# Tuning a nanobody against archaeal YjbQ

Target, the secondary thiamine-phosphate synthase YjbQ of a Candidatus Bathyarchaeota archaeon (possibly one domain of it): MKIYGEYIKVESRKDEDLIDITDLVSKVVDRSGVSDGIVMIYTMHTTTGIVVNESEKGLTKDIVRFLSKLVPEDGEYMHHHFFREDGRMAVNAWAHLRSILVGMHTSLPISKGKIVIGTRQKVFLIDFDGPQTRSIYIQVIGI

Starting nanobody: EVQLVESGGGLVQAGGSLRLSCVASGIKFKYRVTAWYRQPPGNERDWVATIYRRHTYLADSVKGRFTVSRDNAKNTLYLQMNSLEPEDTATYYCWDNRGRIWGQGTLVTVSS

Co-folded model of the target and the binder:
Amino acid sequence: MKIYGEYIKVESRKDEDLIDITDLVSKVVDRSGVSDGIVMIYTMHTTTGIVVNESEKGLTKDIVRFLSKLVPEDGEYMHHHFFREDGRMAVNAWAHLRSILVGMHTSLPISKGKIVIGTRQKVFLIDFDGPQTRSIYIQVIGI
Amino acid sequence: EVQLVESGGGLVQAGGSLRLSCVASGIKFKYRVTAWYRQPPGNERDWVATIYRRHTYLADSVKGRFTVSRDNAKNTLYLQMNSLEPEDTATYYCWDNRGRIWGQGTLVTVSS
Repeated sequence: MKIYGEYIKVESRKDEDLIDITDLVSKVVDRSGVSDGIVMIYTMHTTTGIVVNESEKGLTKDIVRFLSKLVPEDGEYMHHHFFREDGRMAVNAWAHLRSILVGMHTSLPISKGKIVIGTRQKVFLIDFDGPQTRSIYIQVIGI
Repeated sequence: EVQLVESGGGLVQAGGSLRLSCVASGIKFKYRVTAWYRQPPGNERDWVATIYRRHTYLADSVKGRFTVSRDNAKNTLYLQMNSLEPEDTATYYCWDNRGRIWGQGTLVTVSS
């Protein structure tokens, strides 16, 4: 049983950004030398999320619009009434809450040294509070 | 590196108005949580206003009198101060939340 882990930096380019990280995940799996097992993809940031969905530009807009309806940017949030312990003002509650709805990780099977993923499936990092440099952790376990 | 430069301070009579400006280099205000703070003589810095994206936040003491805004093309943050009171006398500072960077400050003196 092998365990391999790696931090990856990902650049988001706009306020809400879905970034296809499928190739990054595949490369980490390749570097791990695991032929059969599981890869876990985990974001290190509470204003981002991990999802598997179709990479189609209309759907990408629909995903953002859907989450914006559920957790409006212009809502009333207690988080915005406080300063963080490091003195920075907290003004991004909607990004944290959207992160909760989407989730911070996903897992994929590995077979014959490759992730098992459908033709239309891509792994996305969603940034709700961009643009920023973001870190994800990719952990591979198997044989 | 990042620099913030405030301007527009000066002497004004009570009831008057001033507009402060903060020009940034090294960052784009469009993408940042940015704010105005003020330091009255002999006192600590107090938060005045914050702007992020389309959202503005004002301290209770300045609501209805001050407005914070931004011009993304000029990369400039503004504080419009109306109905000024002697208690508004302070050095006003521009702040970038992520970088934790202050400008040099601009002095506002409100005479009674």

The target site is mostly loops, with acidic residues (D15, E16, E73, D74, D86, D129) alongside nonpolar ones (F83, M89, V91, P131). Helices contribute H80 and W94.

Every structure and binding outcome here is computed, not measured. Numbering is sequential along each chain, rather than by an antibody scheme. Each round makes swaps in the current lead, initially the starting nanobody, and is compared with it.

## Round 1

Q: In the binder's CDR2, Y52 touches target V91 and W94 and hydrogen-bonds to D129, while Y57 touches V91 and hydrogen-bonds to H80. What do Y52R and Y57N do together?

A: The modelled interaction gets weaker, and no reliable pose emerges. Losing both rings probably uncovers nonpolar surface, though neither swap can be blamed individually.

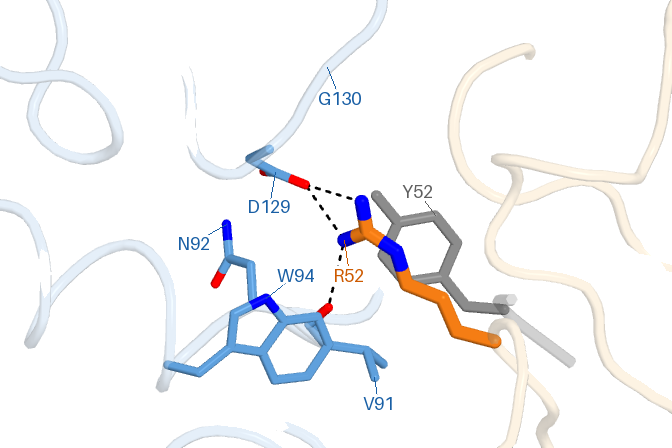
Y52R near target V91, W94 and D129, with the old side chain gray, the new one orange and target residues blue. Each close-up shows one of several predicted models, with close polar atoms joined by dashes; the text counts only contacts that most of the models share.

## Round 2

Q: Binder Y31 (CDR1) touches target P131, R53 (CDR2) forms salt bridges with D15, E16 and E73, and R100 (CDR3) contacts D86 and R88. How do Y31F, R53H and R100W fare?

A: This is a far poorer predicted binder, with uncertain placement. Removing positive charge near acidic loops may hurt, but the swaps are confounded.

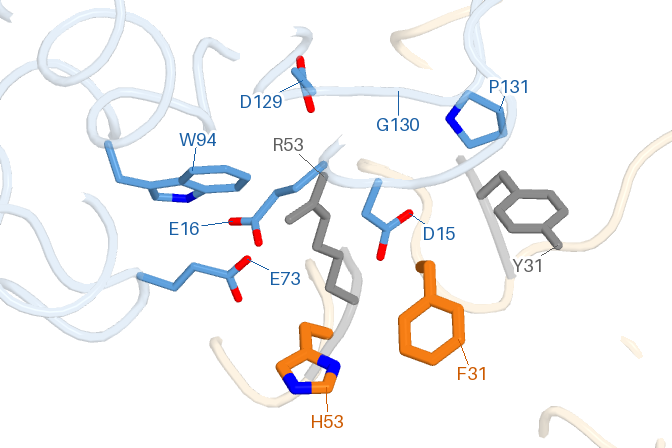
R53H and Y31F with target D15, E16, E73 and P131.

## Round 3

Q: Besides its salt bridges, binder R53 touches target W94 and hydrogen-bonds to the D15 backbone. What about R53Q alone?

A: The modelled interaction gets much weaker, leaving no trustworthy pose. Glutamine can hydrogen-bond but is shorter and neutral, so arginine's reach and charge likely matter.

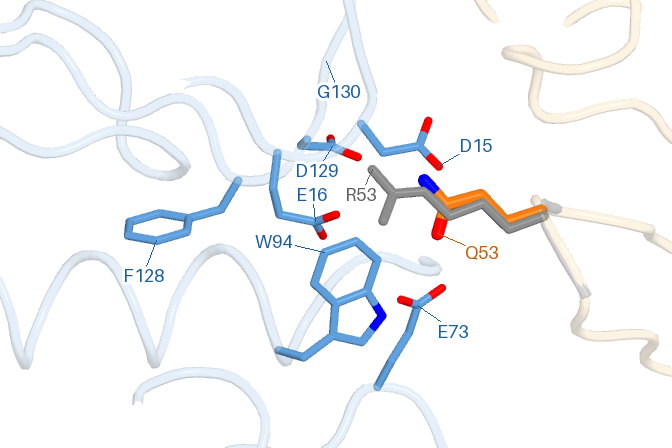
R53Q laid onto the earlier pose, near target D15, E16 and E73.

## Round 4

Q: Binder Y31 rests against target P131, and N97 (CDR3) lies along R88 and M89, hydrogen-bonding to the M89 backbone. What follows from Y31W with N97R?

A: Expect a much weaker binder, with no dependable pose. Either larger side chain could crowd the interface, and arginine might repel target R88.

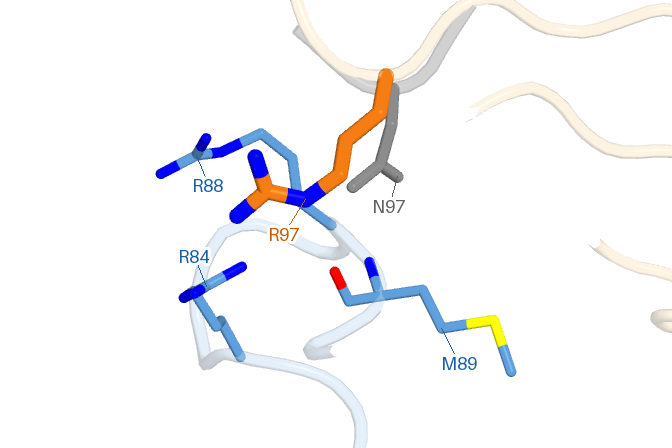
N97R laid onto the earlier pose, near target R84, R88 and M89.

## Round 5

Q: What does Y31F do by itself, at the binder's contact with target P131?

A: Predicted binding is about the same, and the swap is not kept. Binder F31 still touches target P131, suggesting the hydroxyl is dispensable and round 2's loss involves the other swaps.

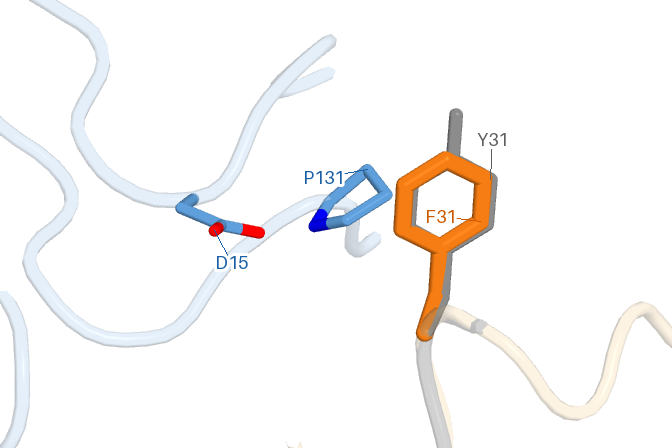
Y31F with target D15 and P131.

## Round 6

Q: Binder Y31 meets target P131, V33 (CDR1) meets V91, and N97 meets R88 and M89. How does the combination Y31D, V33P and N97Q perform?

A: It is a poorer predicted binder, and the pose shifts. Binder D31 makes no steady contact, P33 retains target V91, and Q97 moves to A90 and V91. Despite new framework contacts, binder Y52 loses its hydrogen bond to target D129, and R53 loses its backbone bond and packing with D15. Those losses may explain the decline.

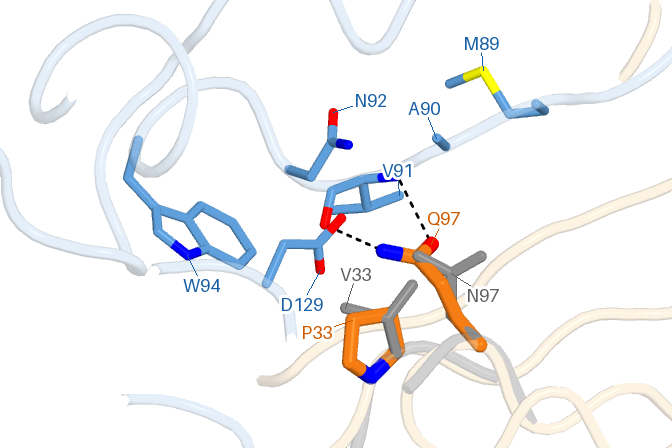
N97Q and V33P near target M89, A90 and V91, with the old binder laid onto the new pose.

## Round 7

Q: Binder T50 (CDR2) sits against target M89. What is the effect of T50R?

A: The modelled interaction gets weaker, and the pose is unresolved. A long, charged side chain probably fits badly against this nonpolar spot. The starting nanobody remains the current lead.

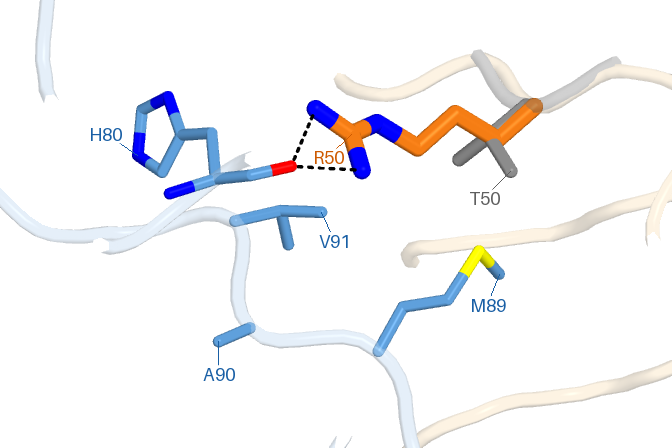
T50R with target H80, M89 and V91.

## Round 8

Q: In CDR2, binder H55 hydrogen-bonds to target E73 and touches D74, while Y57 contacts H80 and V91. What comes of H55N and Y57F?

A: The pair gives a better predicted binder, which becomes the current lead. Binder N55 hydrogen-bonds to the target E73 backbone and still touches D74. F57 gives up the hydrogen bond but lies against target H80 and V91. A compact polar group and a nonpolar ring may suit these surfaces, though their contributions cannot be separated.

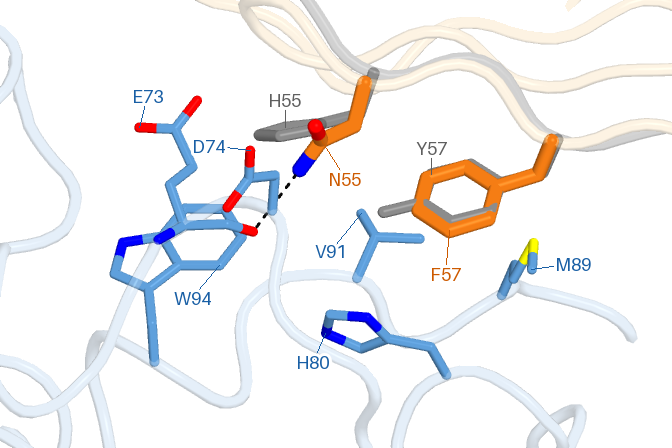
H55N and Y57F with target E73, D74, H80 and V91.

## Round 9

Q: Binder Y31 touches target P131, T50 touches M89, and W95 (CDR3) has no steady target contact. What happens with Y31L, T50W and W95Q?

A: The variant is expected to be a far weaker binder and cannot be placed reliably. Bulk at binder position 50 is one suspect, consistent with round 7, but either other swap could contribute.

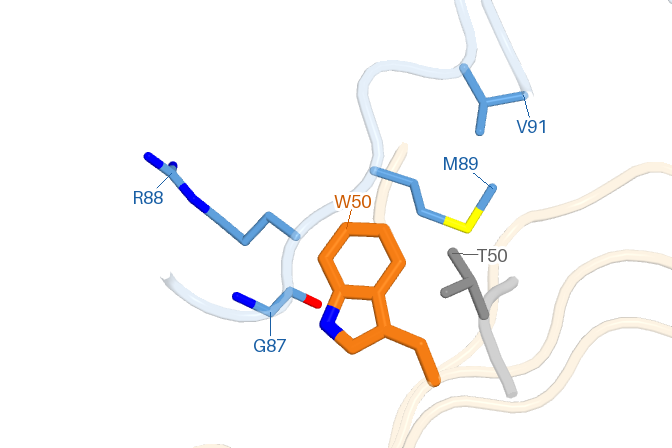
T50W with target R88, M89 and V91.

## Round 10

Q: Binder V33 touches target V91. How does V33P fare alone?

A: The modelled interaction gets stronger, and the swap joins the current lead. Binder P33 keeps the target V91 contact, R98 gains a salt bridge with D129, and N55 loses contact with D74. Proline may steady CDR1 while remaining compact and nonpolar. Round 6's decline therefore likely involves the accompanying swaps.

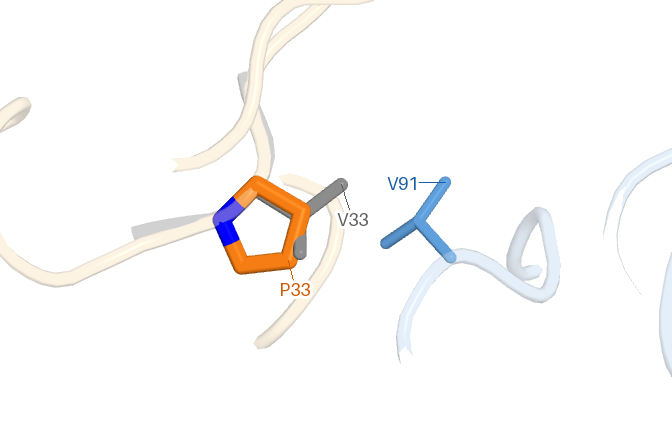
V33P beside target V91.

## Round 11

Q: Binder R53 now forms salt bridges with target E16, E73 and D129, hydrogen-bonds to the D15 and F128 backbones, and touches W94. What does R53Y do?

A: A far poorer predicted binder results, without a credible pose. Tyrosine could lie against target W94, but presumably cannot satisfy the surrounding acids.

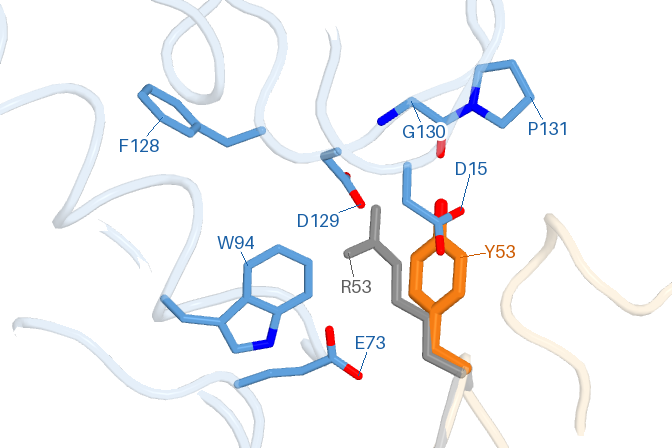
R53Y laid onto the earlier pose, near target E73, W94 and D129.

## Round 12

Q: Binder R98 (CDR3) forms a salt bridge with target D129 and touches Q132. How does R98Y compare?

A: It is expected to be a weaker binder. The new tyrosine hydrogen-bonds to target D129 but loses Q132, and a neutral hydroxyl probably replaces the charge pairing poorly.

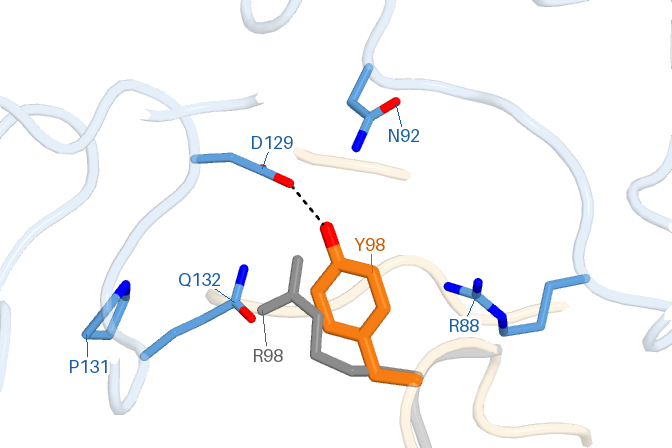
R98Y with target D129, P131 and Q132.

## Round 13

Q: Binder R53 contacts both the target's acidic cluster and W94. What is the result of R53L?

A: The modelled interaction gets far weaker, with no convincing pose. Leucine offers only nonpolar contact. Like histidine, glutamine and tyrosine here, it lacks arginine's dependable positive charge, the likely common cause.

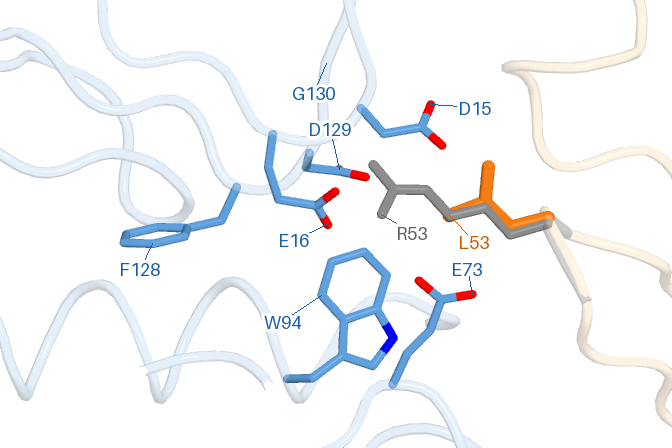
R53L laid onto the earlier pose, near target E16, E73, W94 and D129.

## Round 14

Q: Binder K28 and T34 (CDR1) have no steady target contacts, while R100 forms a salt bridge with target D86 and touches R88. What do K28T, T34I and R100G bring?

A: This is a better predicted binder, and all three swaps enter the current lead. Binder T28 and I34 still lack steady contacts, and G100 only grazes target R88. However, binder W95 now meets target G87 and R88, and the N97 backbone hydrogen-bonds to R88. Removing a bulky positive neighbor may let R88 settle closer, but no swap is isolated.

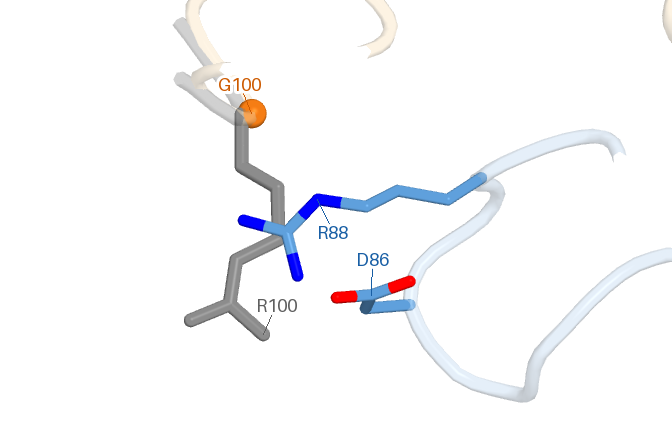
R100G with target D86 and R88.

## Round 15

Q: Binder P33 rests against target V91. What changes with P33R?

A: Expect a much weaker binder, so proline stays. Binder R33 keeps target V91 and adds a salt bridge with D129, and N55 regains D74. Yet the binder's N97 and R98 backbones lose their hydrogen bonds to target R88, and N97 stops packing against M89. The longer side chain apparently disturbs CDR3, outweighing the new charge pair.

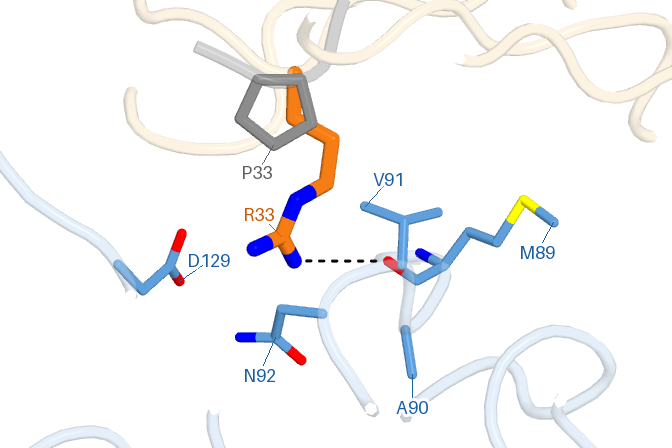
P33R with target M89, V91 and D129.

## The final design

The best design comes from round 14 and carries K28T, V33P, T34I, H55N, Y57F and R100G: EVQLVESGGGLVQAGGSLRLSCVASGITFKYRPIAWYRQPPGNERDWVATIYRRNTFLADSVKGRFTVSRDNAKNTLYLQMNSLEPEDTATYYCWDNRGGIWGQGTLVTVSS

It is a far better predicted binder than the start, although its modelled interface is only moderately certain.

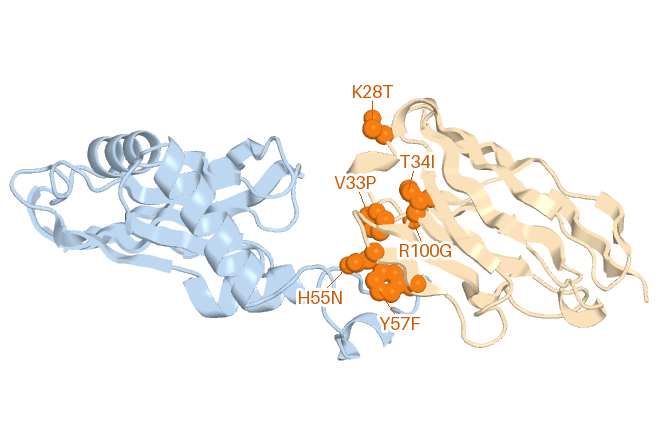
The final complex, with the target pale blue, the binder pale orange and side chains that differ from the start as orange spheres.

## What this target wants

The predictions favor arginine at binder position 53, reaching into the target's acidic cluster around E16, E73 and D129. Every replacement tried brings a large predicted loss. Arginine at binder 98 also suits target D129 better than tyrosine.

The target's nonpolar patch of F83, M89, V91 and W94 is covered by binder rings (W47, Y52, F57) and compact side chains (P33, T50). Binder N55, favored together with F57, supplies a small polar partner for target E73. At binder 31, tyrosine and phenylalanine serve about equally against target P131.

The models also favor CDR3 lying close to target G87, R88 and M89, through binder W95, N97 and backbone hydrogen bonds, with glycine at 100 in the best combination. They argue against long or bulky side chains at binder 33 and 50, and against adding a salt bridge at the expense of that close fit.